# Designing a minibinder against a 4Fe-4S Mo/W bis-MGD-type domain-containing protein

A surface that mixes exposed strands, greasy side chains and charges asks several things of a binder at once. Nonpolar groups need covering, while any polar group that loses its water needs a new partner. That was the problem posed by this site on a 4Fe-4S Mo/W bis-MGD-type domain-containing protein. Every structure and binding effect described here was predicted by computation, not measured.

The target: MTVYKFTCIICPLSCDIEVKVENGEIKEIKGYTCPRGKEWAIEEIKNPKRVVMSVIKVKNGNMPTVSVKTTKPIPKTKIPELMKLLAEIEVEAPIKVGQIILENPLGLDTKIVATREVERA

The 64-residue starting binder: SQEEQEELDEEIMHEFNDAVNEILMQGLGKKERKKKLKKVYKKFKKRMSPDMREMGKFFIENID

Predicted complex (target, then binder):
């Protein structure tokens, strides 16, 4: 059994919603005060999202690769496609921490940013 | 918390990135390079989340 805790963003009450999930099934939802908050929490469970981290190739850098991450969580089902895309790209040094590498990869509502610095070789 | 887990994952990724770079900078032939990268991956695999493990496998398989 897994317990998920959310702070609802739908209304000003900012309800602390708790969702209990067992074997992939929602068993209990409590803490909401309106149906929109309940529906929002269900959607978060049904469409799990993750911040994704990876390593990409760097051209002309003092290091040949750099670590990157998504700025927003993306649907878990899209992670394999994103990993394939990132494995195929190469970026030019220099790279700064927080530098945007890709915007809206695969049409997703996120960006790929560098988490480390790479200087030009 | 989710934020704490992300910070830990980022630290693990930085260590993995450093290890990968060290190997790539050795100027090895493709076969030996891939062998060493697989050893590095095995070292880090136990500390990685399932998503990070998938990234590591895919990266090593597609580096060449």

The binder's first helix ran along target residues V51 to V55 and M63 to K69, and reached T115 and R116. Its third helix met the target helix bearing M83, K84 and A87. Each variant was made from the best design so far and compared with it. Substitutions always refer to the binder.

1. The combination of E10K, F16L and M55K was predicted to be very harmful. In the first helix, K10 gave up the salt bridge that E10 had made with target K69, and L16 no longer reached target V55. In the third, K55 kept target M83 but lost target S54. Placing one lysine near another and adding charge beside a greasy patch were both plausible costs, though neither was tested alone.

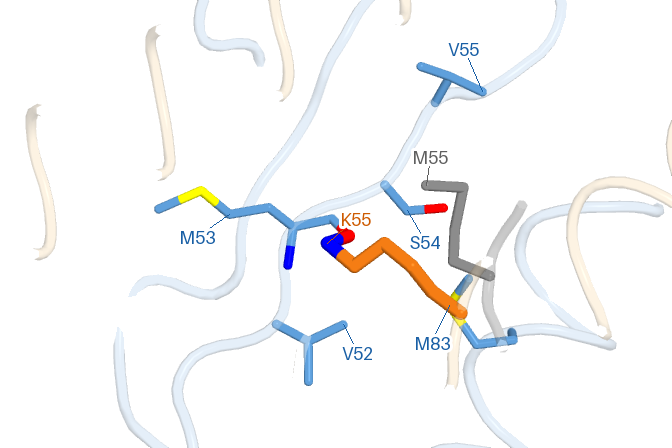
M55K beside target V52, M53, S54, V55 and M83, with the old side chain gray, the new one orange and the target's residues blue. In every panel, a dashed line is a polar contact in that particular model; the text goes by what most predictions agree on, which may be fewer bonds.

2. Together, I23V, Q26M and G56S were predicted to be helpful, and this became the best design so far. None of these positions held a steady contact with the target before or after, although binder M55 gained one with target I79. Replacing a glycine may have steadied the third helix, but the contacts did not explain the gain well.

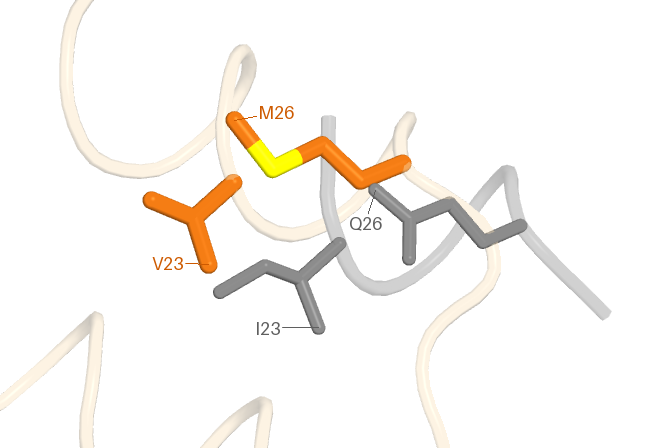
I23V and Q26M, with no target residue close enough to be drawn.

3. On its own, M55L was predicted to be helpful and was carried forward. Methionine had lain against target V52, I79 and M83, and leucine kept all of these while also meeting target S54. Leucine is branched and less flexible, so it probably filled this largely nonpolar hollow with less freedom to lose on binding.

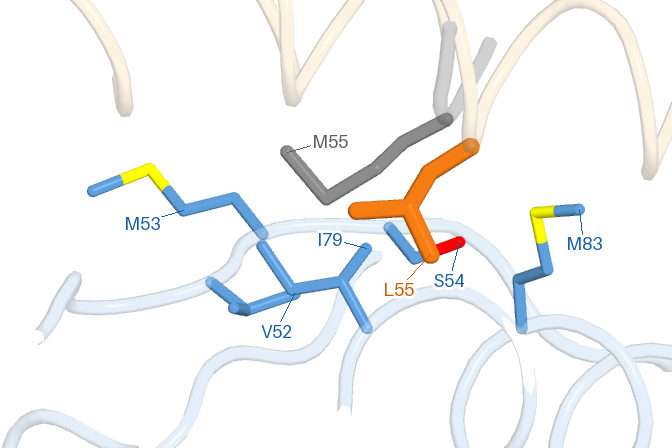
M55L among target V52, M53, S54, I79 and M83.

4. E6Y, H14E and F59I were predicted to be harmless as a set, but brought no advance and were dropped. Y6 spread from target V51 onto R50 and M53 and hydrogen-bonded to the V51 backbone. E14 kept hydrogen bonds to target T115 and the R116 backbone but lost the one to S67. I59 stayed on target V55, trading I56, K57 and T65 for S54 and M83. Gains and losses may have cancelled.

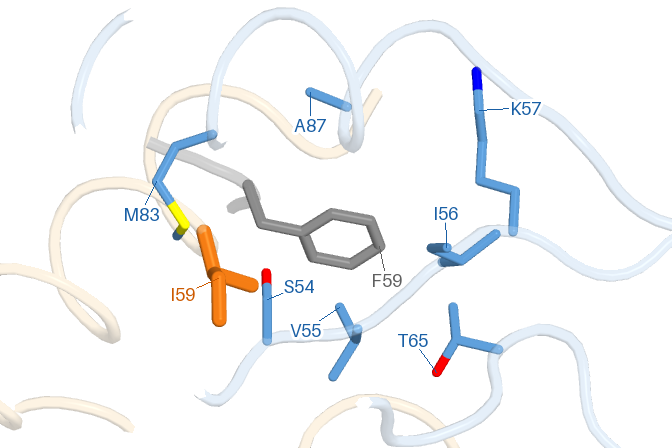
F59I with target S54, V55, I56, K57, T65 and M83.

5. A variant carrying D18W, L55R and F58I was predicted to be strongly harmful. Tryptophan erased the salt bridge between binder D18 and target R116 and found no steady partner. R55 hydrogen-bonded to the backbone of target M53, but brought a positive charge among V52, I79 and M83. I58 exchanged target A87 for P80. Any of these could have contributed.

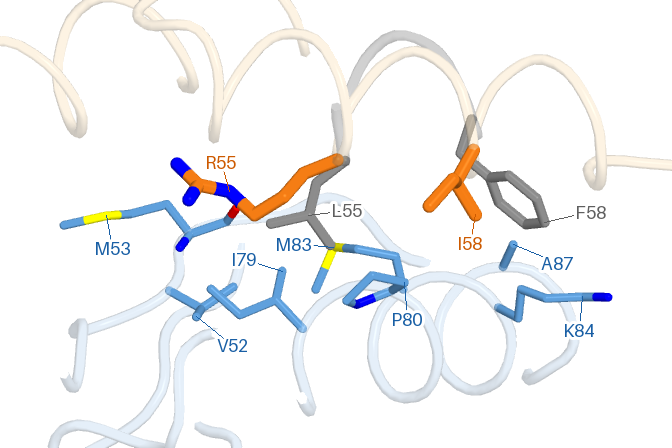
L55R and F58I near target V52, M53, I79, P80, M83, K84 and A87.

6. The single substitution F58Y was predicted to be harmless, leaving the best design so far in place. Tyrosine rested on target M83, K84 and A87 just as phenylalanine had. The ring seemed to do the work, with the added hydroxyl making no evident difference.

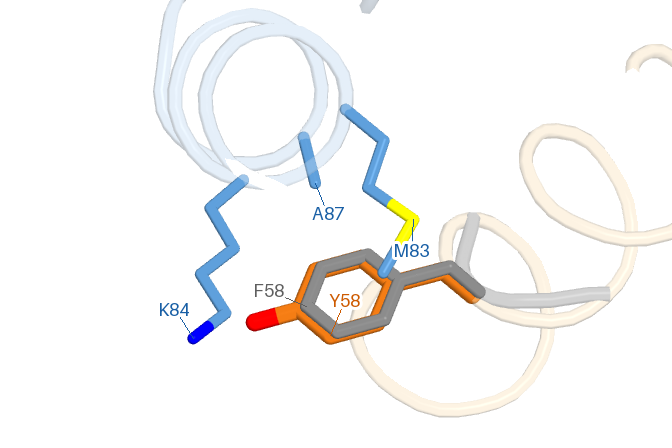
F58Y against target M83, K84 and A87.

7. With E10Y, D18Y and N21H, the predicted effect was severely harmful. The binder could not be placed on the target with confidence, so the new side chains had no contacts worth interpreting. The old ones had supplied salt bridges to target K69 and R116 and, from binder N21, hydrogen bonds to the backbone and side chain of target T65. Removing so much polar pairing may have left the first helix unanchored.

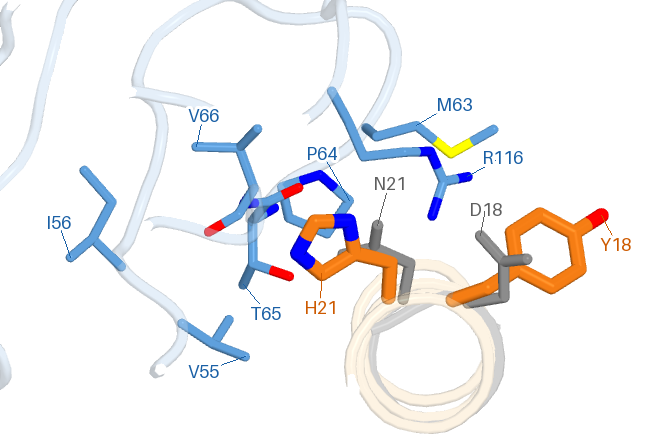
N21H and D18Y, with the variant laid onto the earlier design's pose, near target M63, P64, T65, V66 and R116.

8. D9Q was predicted to be neutral and was not kept. Glutamine leaned on target M53 as aspartate had, and binder M52 picked up a contact with the same residue. The negative charge at this first-helix position appeared dispensable.

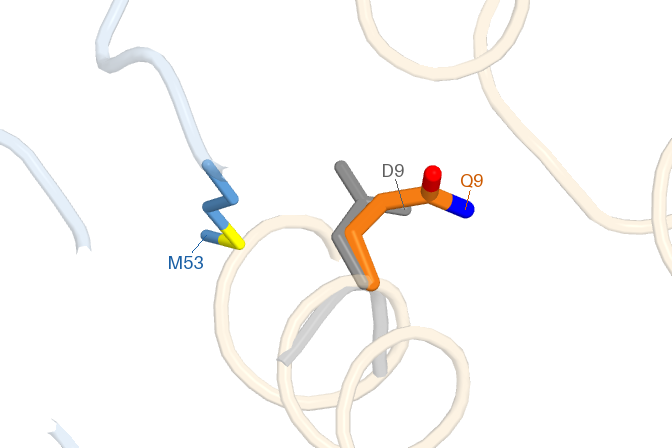
D9Q next to target M53.

9. Combining D18Q, N21M and L55Y was predicted to be highly harmful. The binder settled into a different pose, in which Q18 had no salt bridge to target R116 and only grazed V55 and S67. M21, lacking asparagine's hydrogen-bonding amide, left target T65 for V55, M83, L86 and A87. Y55 lay against target K76 and I79. The new greasy contacts apparently did not make up for the arrangement that was lost.

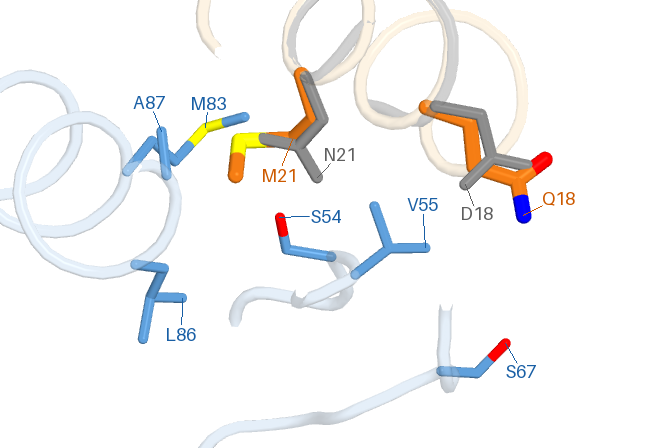
N21M and D18Q, with the old binder laid onto the new pose, near target V55, S67, M83, L86 and A87.

10. M13S alone was predicted to be harmful. Methionine had covered target M53 and S54 from the middle of the first helix. Serine gave up both and hydrogen-bonded to target S67, while binder H14 lost its own bond to that residue. A small polar group was probably a poor exchange for burying this stretch of strand.

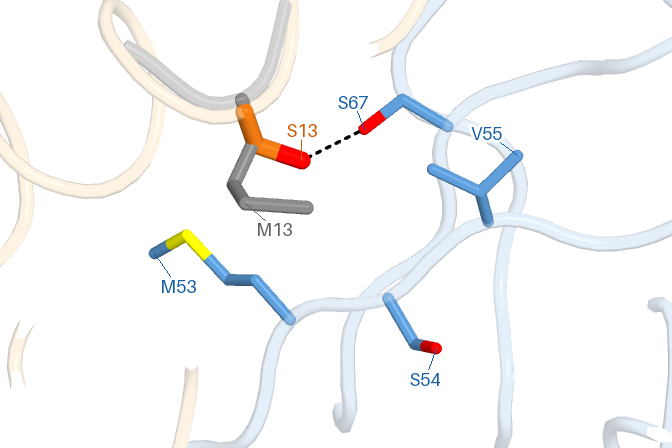
M13S with target M53, S54, V55 and S67.

11. D9E, E10D and F59W were together predicted to be very harmful. E9 still touched target M53. The shorter D10 preserved the salt bridge to target K69 but no longer lay against M53 or T115, so charge may be only part of glutamate's job. W59 hydrogen-bonded to the backbone of target V55 but lost I56 and K57, and binder F16 came away from V55. The bulkier ring may have disturbed the fit.

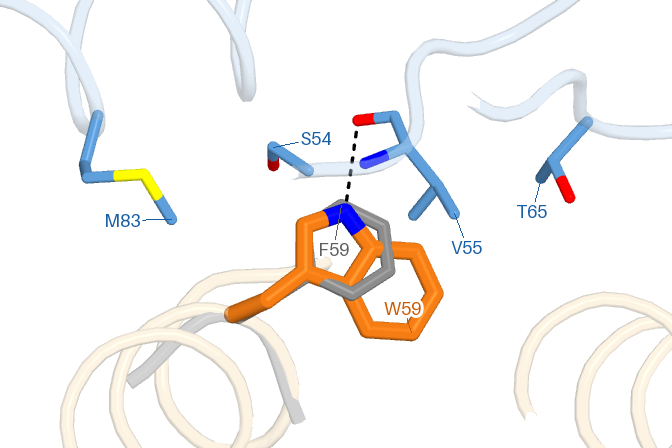
F59W, with the old binder laid onto the new pose, beside target S54, V55, T65 and M83.

12. The third-helix substitutions L55E, F58Y and F59L were predicted to be harmless overall and were not adopted. E55 held only target I79 and M83, Y58 lost A87, and L59 sat on target S54 and V55. Meanwhile, binder D51 formed a salt bridge with target K76, which may have offset the thinner packing. Position 55 could therefore carry a charge, at least a negative one in this company.

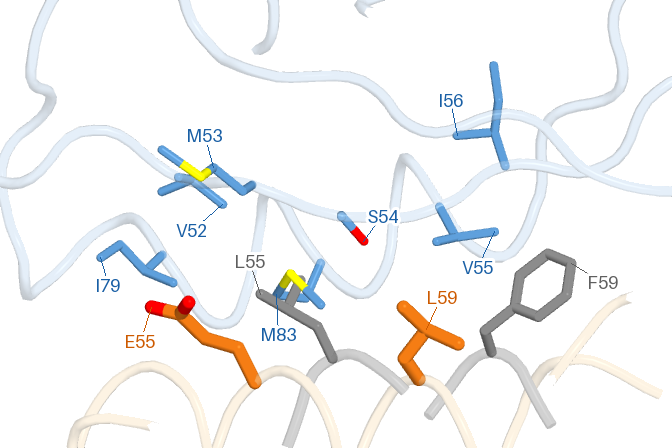
L55E and F59L among target V52, S54, V55, I56, I79 and M83.

13. The prediction for D9E, M25I and F58M was harmful. E9 and I25 kept their predecessors' contacts with target M53 and P64, respectively. M58 stayed on target M83 but shifted from K84 and A87 toward I79 and P80, and binder E6 and F16 lost their contacts. Losing the flat ring was a plausible cause, though the substitutions were not separated.

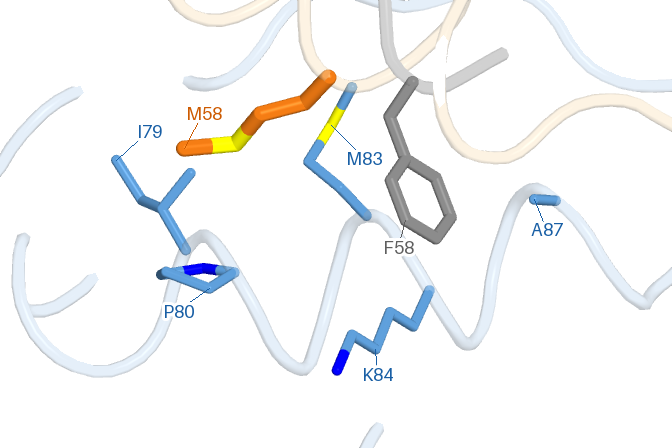
F58M beside target I79, P80, M83, K84 and A87.

14. N17V, M52N and E54M were predicted to be helpful, giving a new best design so far. V17 gave up asparagine's hydrogen bonds to target T65 and the S67 backbone, but kept V66 and S67 and added a nonpolar contact with target V55. Where binder M52 had made no steady contact, N52 lay against target M53 and hydrogen-bonded to its backbone. M54 offered target M83 a greasier neighbor than glutamate. Binder H14 lost its hydrogen bonds to target S67 and R116, and the net gain could not be assigned to any one substitution.

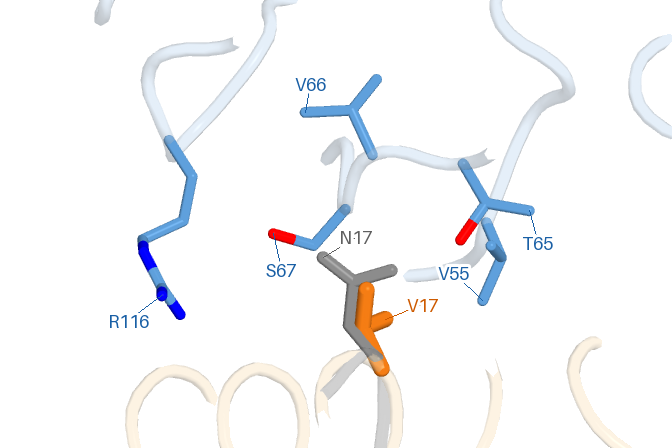
N17V with target V55, T65, V66, S67 and R116.

15. Introducing M13I, D18K and F58M was predicted to be strongly harmful. I13 retained target M53 and S54 and added S67, but M58 held only M83. K18 made no steady contact, replacing the salt bridge to target R116 with a like charge. That reversal and the missing ring were the likeliest costs.

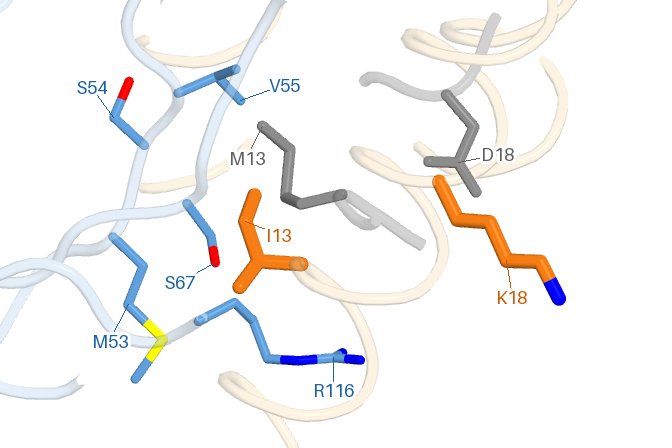
M13I and D18K near target M53, S54, V55, S67 and R116.

16. D51E was predicted to be harmless, with no gain to carry forward. Aspartate, in the third helix, had paired with target R50 and touched I79. The longer glutamate paired with target K76 instead, while touching R50, V52 and I79. Swapping one salt bridge for another looked like an even trade.

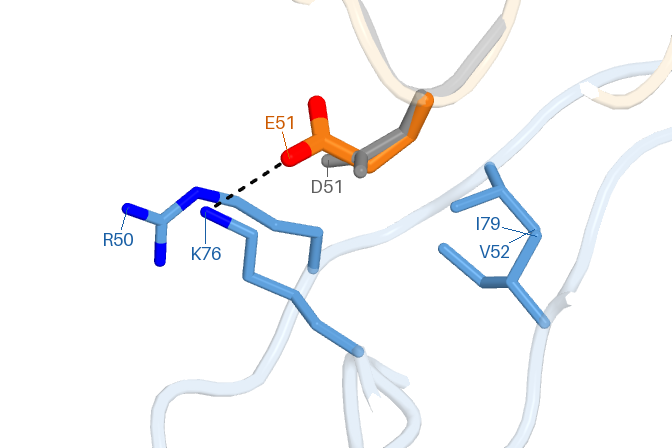
D51E among target R50, V52, K76 and I79.

17. For D9Q, H14N and F58Y, the predicted effect was neutral, and the best design so far stood. Q9 and Y58 reproduced the old contacts. N14 kept the hydrogen bond to target T115 and the contact with R116, and added a bond to S67, though it no longer packed against T115. An amide seemed able to stand in for histidine.

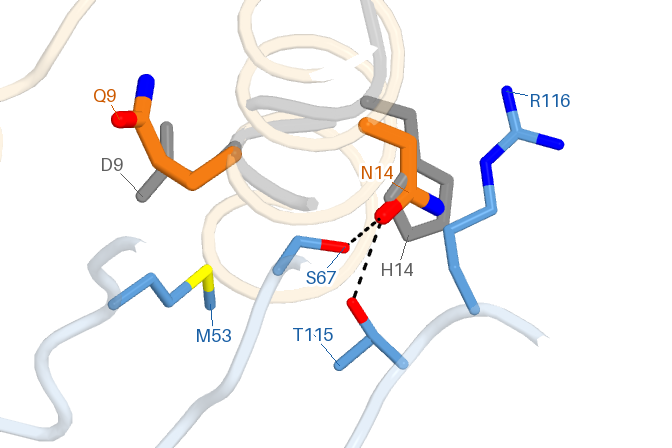
H14N and D9Q with target M53, S67, T115 and R116.

18. D18E, L24Q and N52H were predicted to be very harmful in combination. Q24 still met target P64, though with a more polar side chain, and H52 kept the hydrogen bond to the backbone of target M53. E18, despite having aspartate's charge, lost the salt bridge to target R116, and binder D9, F16 and V17 each shed a contact. Side-chain length may matter at position 18, although the other substitutions could share the blame.

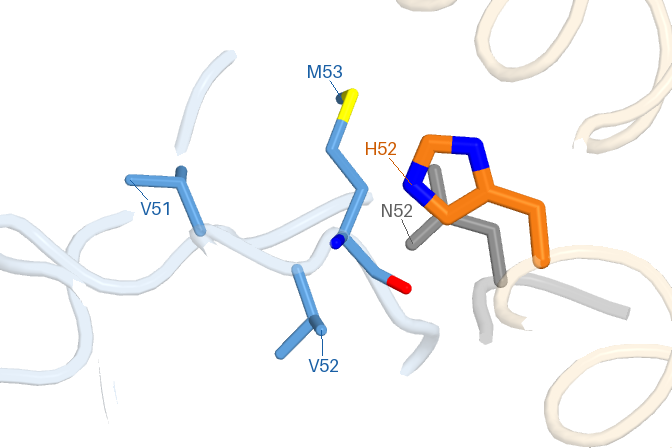
N52H beside target V51, V52 and M53.

19. V17D, L55F and F58Y were predicted to be harmless together and were not kept. D17 retained valine's contacts and added hydrogen bonds to target T65 and the S67 backbone, plus a salt bridge to R116. F55 extended leucine's reach to target L82 and L86, while Y58 matched phenylalanine. The richer contacts brought no predicted gain, perhaps because stripping water from a carboxylate has its own cost.

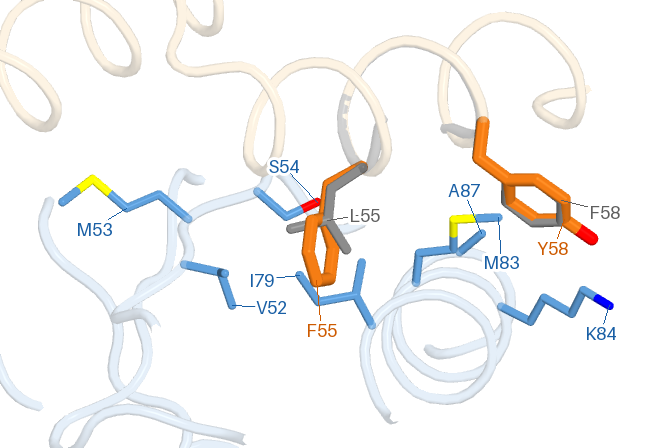
L55F and F58Y against target V52, S54, I79, M83, K84 and A87.

The best design overall was variant 14, which carried I23V, Q26M, G56S, M55L, N17V, M52N and E54M. It was predicted to be far better than the start, and its interface was modelled with confidence.

The final sequence: SQEEQEELDEEIMHEFVDAVNEVLMMGLGKKERKKKLKKVYKKFKKRMSPDNRMLSKFFIENID

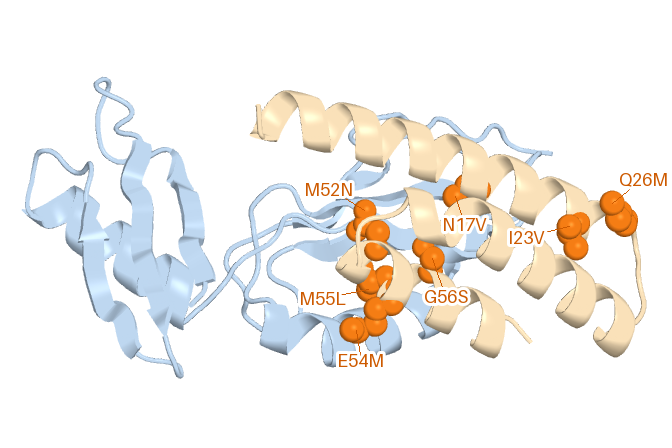
The whole final complex, with the target pale blue, the binder pale orange and the side chains that differ from the start shown as orange spheres.

Along the binder's first helix, the predictions favored polar anchors with nonpolar cover between them. Binder E10 paired with target K69, D18 paired with R116, and N21 hydrogen-bonded to T65. Every variant that altered any of these fared far worse, even with a charge preserved, although none was changed alone. Position 13 preferred methionine to serine over target M53 and S54. Position 17 took valine or aspartate against the target strands, and position 14 accepted several side chains able to hydrogen-bond to target T115.

On the third helix, the predictions favored leucine at 55 against target V52, I79 and M83, though phenylalanine and glutamate were tolerated alongside other substitutions. They also favored an aromatic ring at 58 over target M83, K84 and A87, and a hydrophobic residue no larger than phenylalanine at 59 beside target V55. Either acid served at binder position 51, and N52 and M54 came as part of a helpful set.

The predictions argued against shrinking binder M13 to serine and, less directly, against disturbing the polar anchors, putting a positive charge at 55 or removing the ring at 58. Extra contacts alone did not guarantee better predicted binding.